The target is a UPF0033 domain-containing protein from Bacteroidales.

Target sequence (residues take no prefix): MITVDTCGTTAYSPLIPAIKAICEAPFGETLEIIMNHADAFQDLKEYLSEQSIGFREIYDGEQMTLQFTINEKF

Starting antibody Fv (heavy chain H: and light chain L:, each numbered sequentially): VH: EVQLVQSGAEVKKPGASVKVSCKASGYTSIKNLMHWVRQAPGQGLEWIGYIIMIIRKTTYARKFQGRVTMTADTSTSTVYMELSSLRSEDTAVYYCARTESFDNGAILYWGQGTLVTVSS VL: DVQVTQSPSSLSASVGDRVTITCRSSQSLLYSNGKNMLSWYLHKPGKAPQLLIYEGSNRDSGVPDRFSGSGSGTDFTLTISSLQPEDFATYYCQQRSSLGSTFGQGTKVEIK

Modelled complex:
């Protein structure tokens, strides 16, 4: 499982490190994306839904986490 | 090698819209940000916004909010910038531009520029 | 919104001169990862901008050693140690932040 903590990123958007991880992950890899920005978290959920990728949501205070597996190449 | 090839020059009347295309070559182009930057005659560079191509998420400079729309066609590796309600001060060279990678936010690759002239 | 202001707006110099250009940001550009989110570009009429310096002080590949960036937080300097004929151009700093990006107004370096 690859864990990506986007909290405190200096990229233009926390979506940047998240999308990078999704694009670079090997087929069959499980990802864990940690975010603290609600709008970006929602955008990422919508993207995964569009790709028909199931995910688990975990909430811990202001920290929001998505867990999912890359089952198909993009 | 990354190349950004833009559509040709445009002449428009005030109140019209213009849509500029930018075709990217190279695998990583469809996985990254595309910026749009313009330069009016005698002026400096002005950032318009960006699109995250793969998810088509946009962020626009406040000045352009409501007048600019950026879209992407990942099947052709092409992004579009449409600017509406054109005024004479929108006369400029418009550049598409992108970063080297997801990790580095500095803009490294620039298109050749598209001159948009707005005149009556 | 984050503002960046360059100084001077223009200057005249001769080949071989040492040139300094400053960029001041309305907010600190030093991020928690220790990097400064500021870049410098060279721009000549009819050509696309060229990246010189990224993250405040890192030269891009192929940029000559006479170009150097320094500073941190809100105050940044581009230095050209010995101006060459091809260096007469307009120079821009660029900040990035969670609000997007802005360019400085530019500094035109002209032949004396």
């Amino acid at each position: 499982m690859i864990t990506v903590d986007t909290c405190g990123t200096t990229a233009y958007s926390p979506l940047i490190p998240a999308i990078k991880a999704i694009c670079e992950a090997p087929f069959g890899e499980t990802l864990e994306i940690i975010m603290n920005h609600a709008d970006a978290f929602q955008d990422l959920k919508e993207y995964l839904s569009e790709q028909s990728i199931g995910f688990r949501e975990i909430y811990d205070g202001e920290q929001m986490t998505l867990q999912f597996t890359i089952n198909e190449k993009f | 090698e990354v190349q950004l090839v833009q559509s040709g020059a445009e002449v428009k009347k005030p109140g019209a819209s213009v849509k500029v295309s930018c075709k990217a070559s190279g695998y990583t182009s469809i996985k990254n940000l595309m910026h749009w930057v313009r330069q009016a005659p005698g002026q400096g560079l002005e950032w318009i916004g960006y699109i995250i191509m793969i998810i088509r998420k946009t962020t626009y400079a406040r000045k352009f909010q409501g007048r600019v729309t950026m879209t992407a066609d990942t099947s052709t590796s092409t992004v579009y910038m449409e600017l509406s309600s054109l005024r004479s001060e929108d006369t400029a060279v418009y550049y598409c531009a992108r970063t080297e990678s997801f990790d580095n936010g500095a803009i490294l690759y620039w298109g050749q520029g598209t001159l948009v002239t707005v005149s009556s | 919104d984050v503002q960046v202001t360059q100084s001077p707006s223009s200057l005249s110099a001769s080949v071989g001169d040492r040139v300094t250009i400053t960029c001041r940001s309305s907010q600190s550009l030093l991020y928690s990862n220790g990097k400064n989110m500021l870049s410098w570009y060279l721009h000549k009429p009819g050509k696309a901008p060229q990246l010189l310096i990224y993250e405040g002080s890192n030269r891009d590949s192929g940029v000559p050693d006479r170009f150097s960036g320094s500073g941190s937080g809100t105050d940044f300097t581009l230095t050209i140690s010995s101006l060459q004929p091809e260096d007469f151009a307009t120079y821009y700093c660029q900040q990035r932040s969670s609000l997007g990006s802005t360019f400085g107004q530019g500094t035109k370096v002209e032949i004396k």

Every structure and change in binding here is a computational prediction, not a measurement.

## L:S98D

In CDR-L3, L:S98 only grazes the target's Y12. What does L:S98D do for the design?

The rank stays about level, and the starting design remains our working design. The new residue rests against T10 and Y12, and its backbone hydrogen-bonds to those of T10 and A11. The pose also shifts: L:Y31 reaches A11 and L:S32 bonds to the G8 backbone, while H:L33, H:H35 and H:Y50 give up contacts with Y12. Gains and losses may simply cancel.

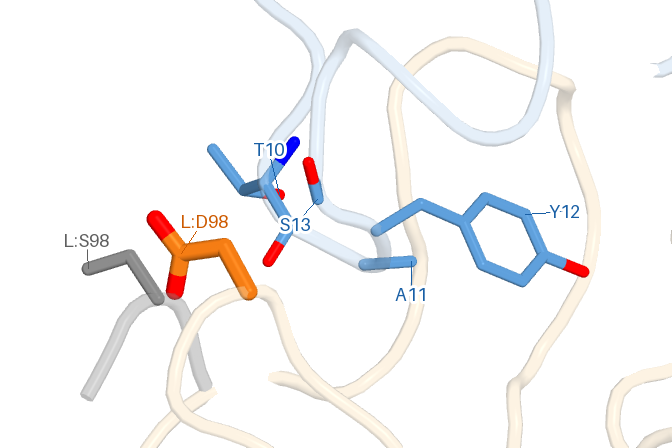
L:S98D is shown with the old side chain in gray, the new one in orange, and target residues T10, A11, Y12 and S13 in blue. Here and below, any dashes link polar atoms that lie close in one sampled model; the text follows the consensus of the predictions, so the two can differ.

## L:M37L

L:M37, in CDR-L1, lies against the target's T10. Does a branched side chain, L:M37L, make a difference?

Hardly any: the two rank alike, and methionine stays. Leucine touches T10 too, so either hydrophobic residue seems adequate.

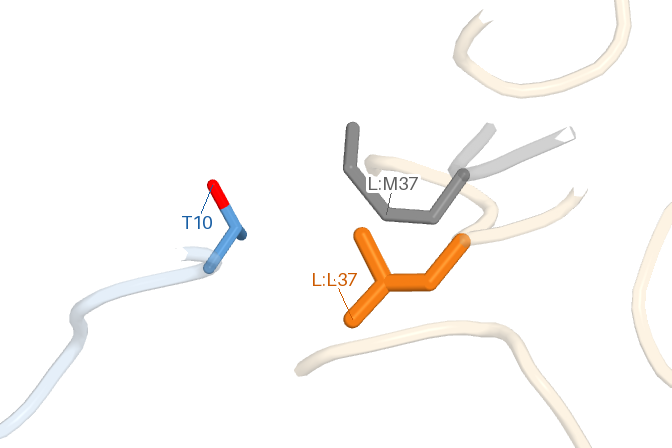
L:M37L appears beside target residue T10.

## H:Y50N/H:K57M

In CDR-H2, H:Y50 leans on the target's Y12 and hydrogen-bonds to its backbone, while H:K57 touches L15 and forms a salt bridge with D43. How does H:Y50N/H:K57M fare?

It ranks lower and is set aside. No reliable binding arrangement is predicted. Losing the ring or the charge could be responsible, but this variant cannot separate them.

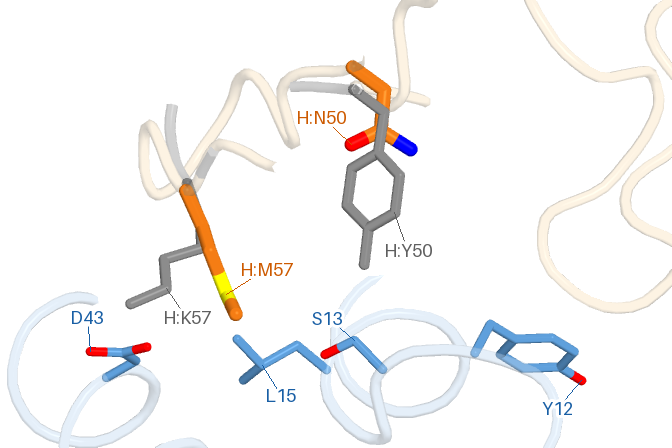
H:Y50N/H:K57M is drawn with target residues Y12, S13, L15 and D43.

## L:S32Y

L:S32 of CDR-L1 just brushes G8 in a target loop. What happens when L:S32Y puts a ring there?

The variant ranks far lower, so we keep serine. The antibody has no dependable placement, perhaps because tyrosine is too large to fit beside the loop.

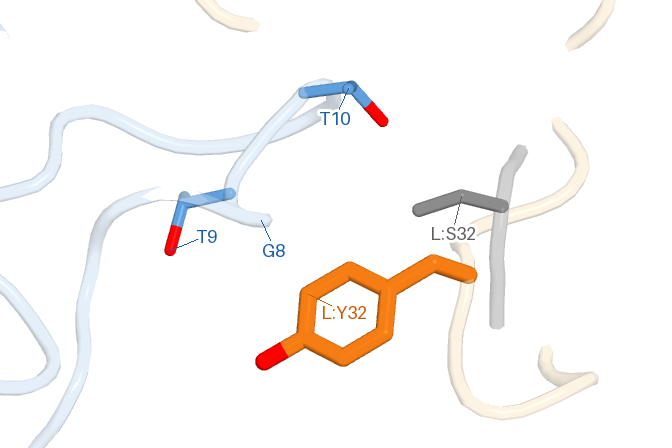
Target residues G8, T9 and T10 accompany L:S32Y.

## H:G105L

H:G105, in CDR-H3, hydrogen-bonds to the target's Y12 through its backbone. What follows from giving it a side chain with H:G105L?

This variant ranks higher and becomes the working design. Leucine trades the hydrogen bond for packing against Y12 and I16. The pose shifts, with the same gains and losses elsewhere as under L:S98D. Since that variant ranked level, the added hydrophobic contact is the likelier source of the benefit.

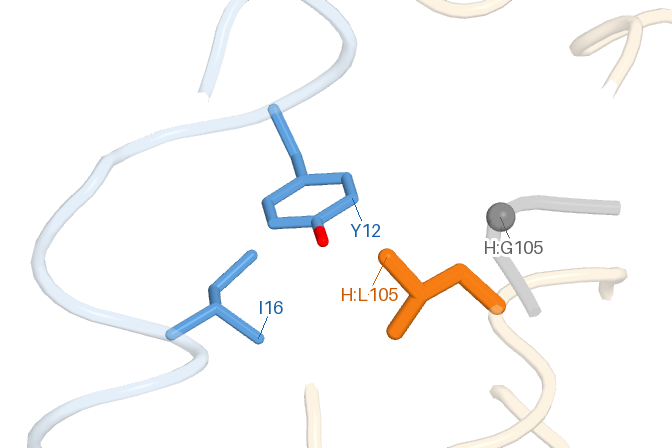
H:G105L is shown with target residues Y12 and I16.

## H:K57Y

H:K57 still touches the target's L15 and pairs with D43. How does an aromatic replacement, H:K57Y, compare?

It ranks far lower, and lysine stays. Tyrosine reaches both L15 and D43 but cannot form the salt bridge, which suggests that the positive charge is what counts here.

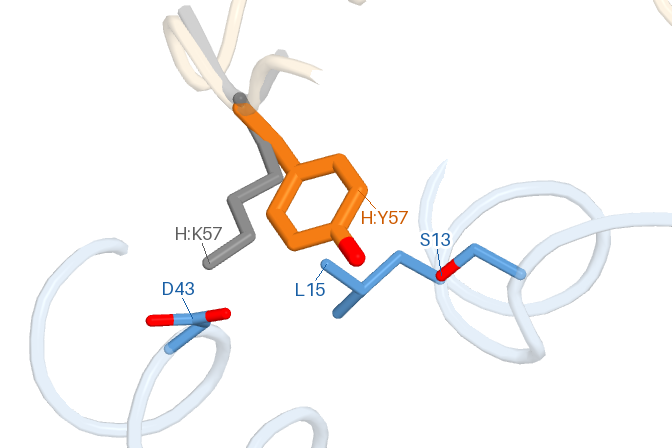
H:K57Y appears with target residues S13, L15 and D43.

## H:Y50S

In the shifted pose, H:Y50 only skims the target's S13 and I16. Where does shrinking it with H:Y50S leave us?

Lower in rank, so the tyrosine is retained. Serine makes no lasting target contact, H:L33 loses I16, and H:K57 loses L15. The ring may help hold its neighbors in position.

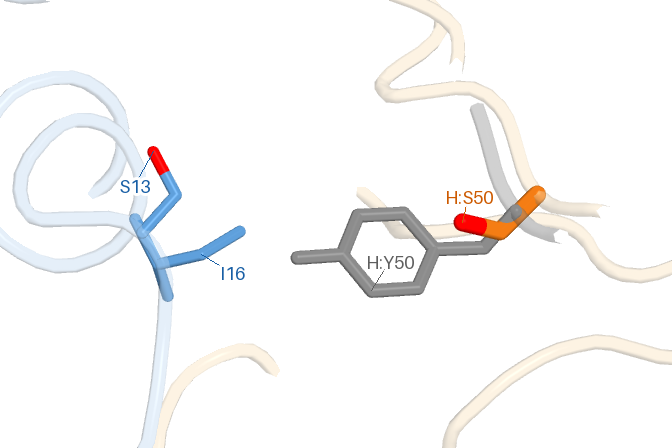
H:Y50S is drawn alongside target residues S13 and I16.

## L:S32G

L:S32 now hydrogen-bonds to the backbone of the target's G8. What if L:S32G removes its side chain?

The ranking is essentially unchanged, as is the working design. Glycine has no consistent contact with the target, so the bond appears to be worth little. Taken with L:S32Y, this suggests that small size matters more.

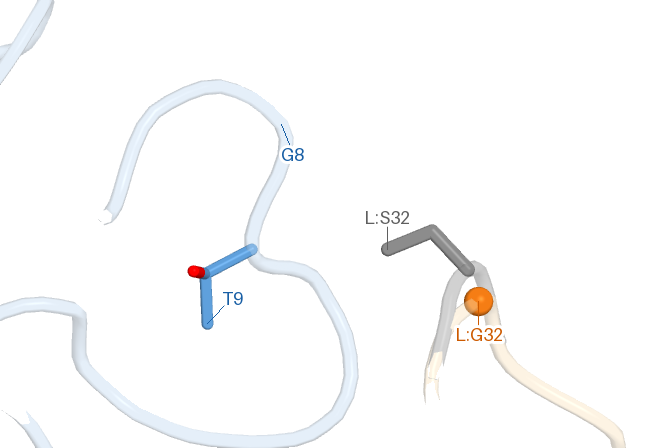
L:S32G is shown near target residues G8 and T9.

## H:I55D

H:I55 of CDR-H2 sits among L15, I19 and Y47 on the target's helices. How is an aspartate, H:I55D, received?

The variant falls far lower in rank and is dropped. The prediction settles on no clear pose. Burying a charge against this largely nonpolar patch probably strips it of water with nothing in return.

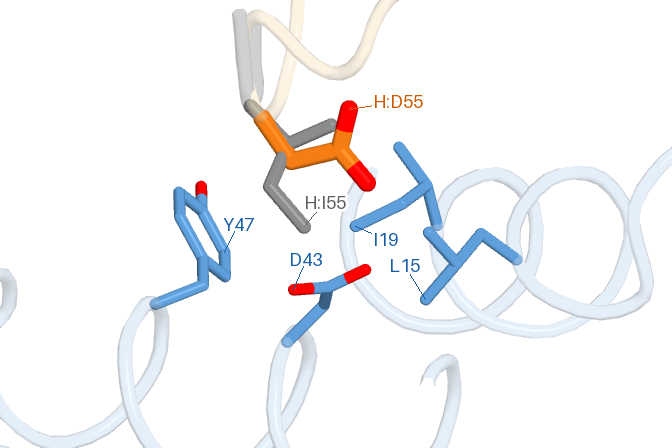
H:I55D is laid onto the working design's pose with target residues L15, I19, D43 and Y47.

## H:F102R

In CDR-H3, H:F102 covers the target's I16, I19 and K20. What would you expect of H:F102R?

It ranks far lower than the working design, which stands. The bound pose is uncertain, but arginine would plausibly suit neither the nonpolar isoleucines nor the positive K20.

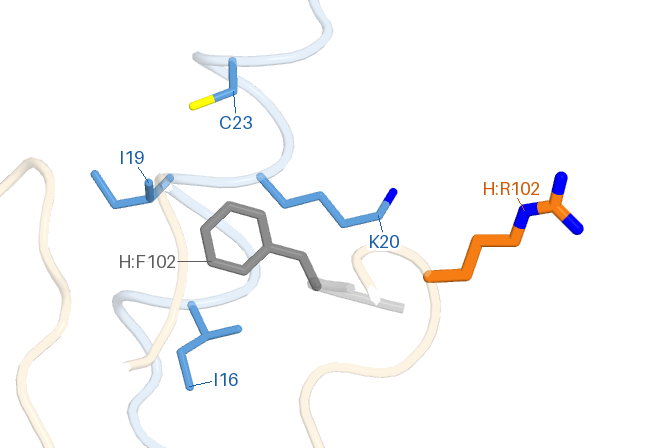
H:F102R is overlaid on the working design's pose with target residues I16, I19, K20 and C23.

## H:D103W

Next door, H:D103 forms a salt bridge with the target's K20, yet lies close to the like-charged E24. Which way does H:D103W tip the balance?

Toward a far lower rank, so aspartate stays. No trustworthy pose emerges. Any relief from E24 seems outweighed by the lost salt bridge, the bulk of tryptophan, or both.

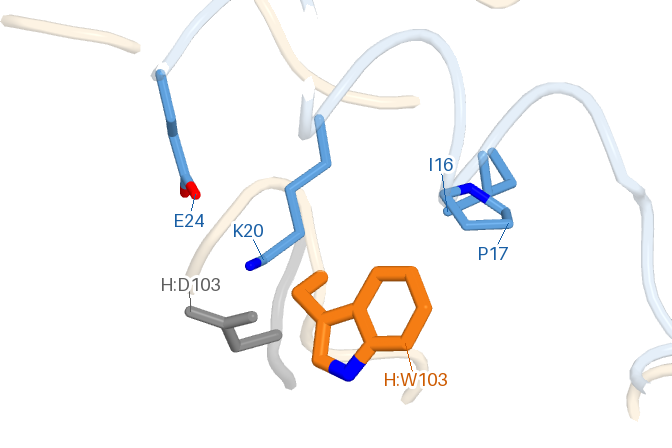
H:D103W appears with target residues I16, P17, K20 and E24.

## L:Y31W/L:S32N

Back in CDR-L1, L:Y31 rests on the target's T10 and A11, and L:S32 bonds to the G8 backbone. What comes of enlarging both with L:Y31W/L:S32N?

The pair ranks lower and is not kept. Tryptophan and asparagine make the same contacts as their predecessors, so the contacts do not explain the drop, and neither mutation can be singled out.

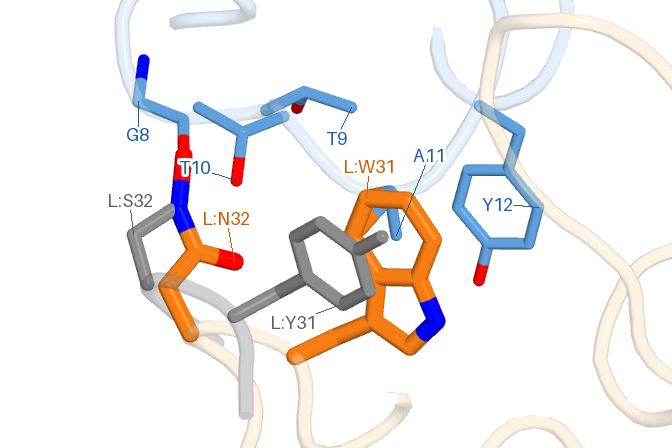
L:Y31W/L:S32N is drawn with target residues G8 through Y12.

## H:I54W

H:I54, in CDR-H2, makes only glancing contact with the target's I19, C23 and Y47. How does the larger H:I54W place?

It ranks lower, leaving isoleucine in the working design. Yet tryptophan presses on I19 and Y47 and hydrogen-bonds to Y47, while H:L33, H:H35 and H:Y50 regain Y12. These gains leave the result unexplained, and they show that more contact need not mean stronger predicted binding.

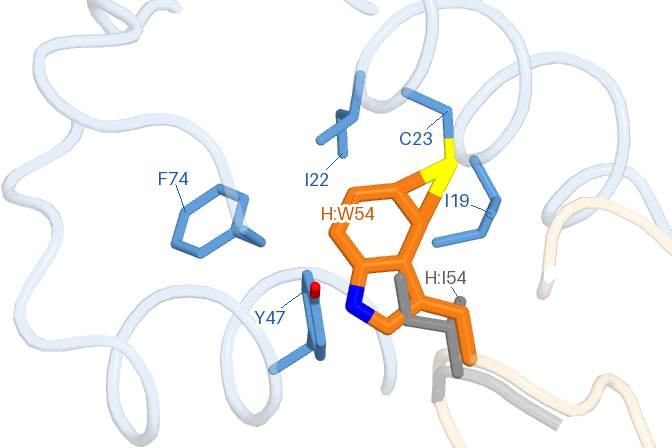
H:I54W is shown with target residues I19, I22, C23, Y47 and F74.

## H:I107L

H:I107 of CDR-H3 has no persistent contact with the target. Does swapping it for its isomer, H:I107L, register?

It does: the variant ranks higher and is carried forward. Leucine makes no steady contact either, and H:L105 loses its touch on I16, so the contacts offer no explanation. An effect on the loop's shape is one possibility.

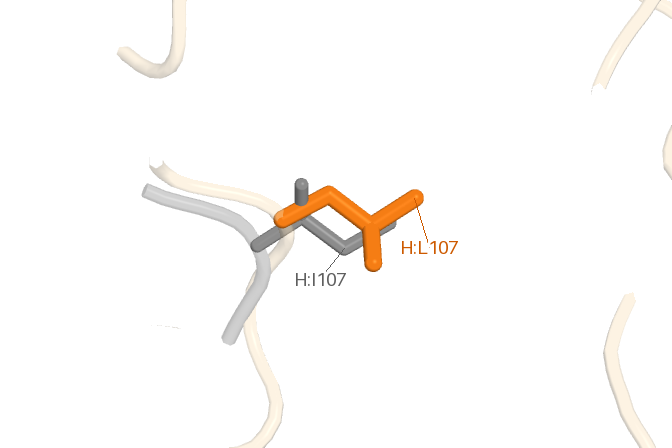
H:I107L is shown with no target residue near enough to draw.

## H:T58P/H:F102L

H:T58 in CDR-H2 makes no regular target contact, and H:F102 now lies against I19 and K20. What is the effect of H:T58P/H:F102L?

The rank moves higher, and both mutations join the working design. Proline stays off the target, while leucine meets I16, I19 and K20. H:K31 gains a hydrogen bond to the F74 backbone, and H:L33 and H:H35 return to Y12, though H:K57 leaves L15 and L:S98 leaves Y12. Leucine may fit the helix better, or proline may stiffen its loop, but neither is tested alone.

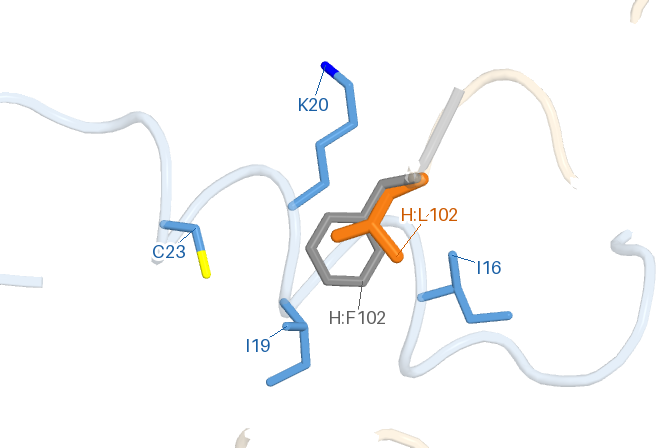
H:F102L appears with target residues I16, I19, K20 and C23.

## H:L33Y/H:I55W

H:L33 of CDR-H1 touches the target's Y12 and I16, and H:I55 touches I19 and Y47. What if both turn aromatic, as H:L33Y/H:I55W?

This variant ranks far lower and is discarded. No convincing pose is found, possibly because one or both rings crowd sites that were already filled.

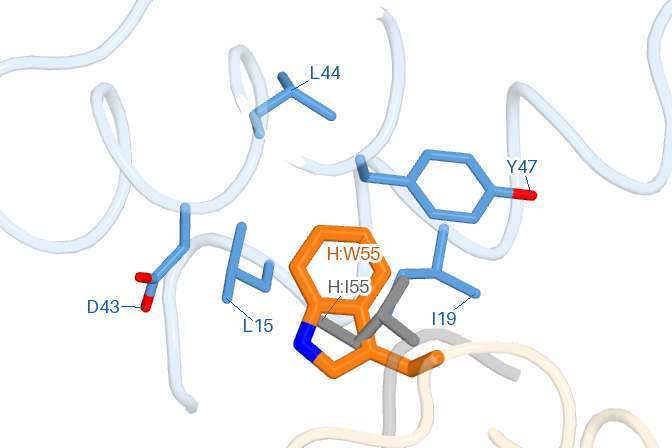
H:I55W is drawn with target residues L15, I19, D43, L44 and Y47.

## What the target wants

The best design carries H:T58P/H:F102L/H:G105L/H:I107L. It ranks far higher than the start, and its interface is predicted with confidence.

Final sequence: VH: EVQLVQSGAEVKKPGASVKVSCKASGYTSIKNLMHWVRQAPGQGLEWIGYIIMIIRKPTYARKFQGRVTMTADTSTSTVYMELSSLRSEDTAVYYCARTESLDNLALLYWGQGTLVTVSS VL: DVQVTQSPSSLSASVGDRVTITCRSSQSLLYSNGKNMLSWYLHKPGKAPQLLIYEGSNRDSGVPDRFSGSGSGTDFTLTISSLQPEDFATYYCQQRSSLGSTFGQGTKVEIK

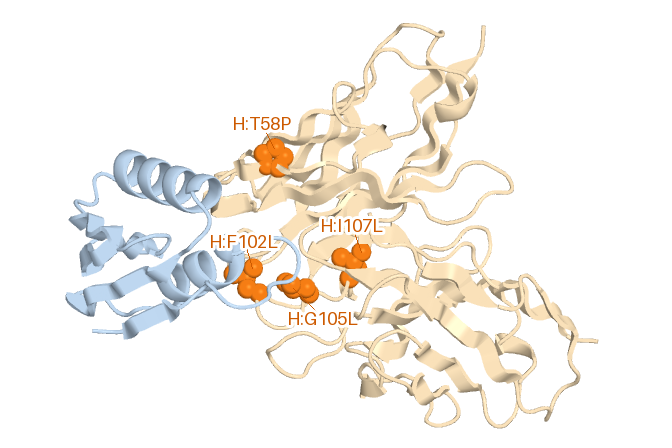
The whole final complex shows the target in pale blue, the binder in pale orange, and side chains that differ from the start as orange spheres.

The predictions favor medium-sized hydrophobic side chains against the target's helices: H:I52 on L15, H:I55 on I19 and Y47, H:L102 along I16, I19 and K20, and H:L33 and H:L105 between I16 and the loop residue Y12. Around this patch they favor complementary charges, H:K57 with D43 and H:D103 with K20. The final model also pairs H:R56 with E50, though no variant tests this.

At the target's loop, L:Y31 covers T9 through A11, while H:H35, H:Y50, L:R96, the L:S97 backbone and L:S101 gather around Y12. Here the predictions favor keeping the ring of H:Y50 and a small residue at L:32. Away from the contacts, they prefer leucine to isoleucine at H:107.

They disfavor putting charge on the hydrophobic patch, giving up either tested salt bridge, and adding bulky aromatics at the interface: every variant that introduces a tyrosine or tryptophan ranks lower.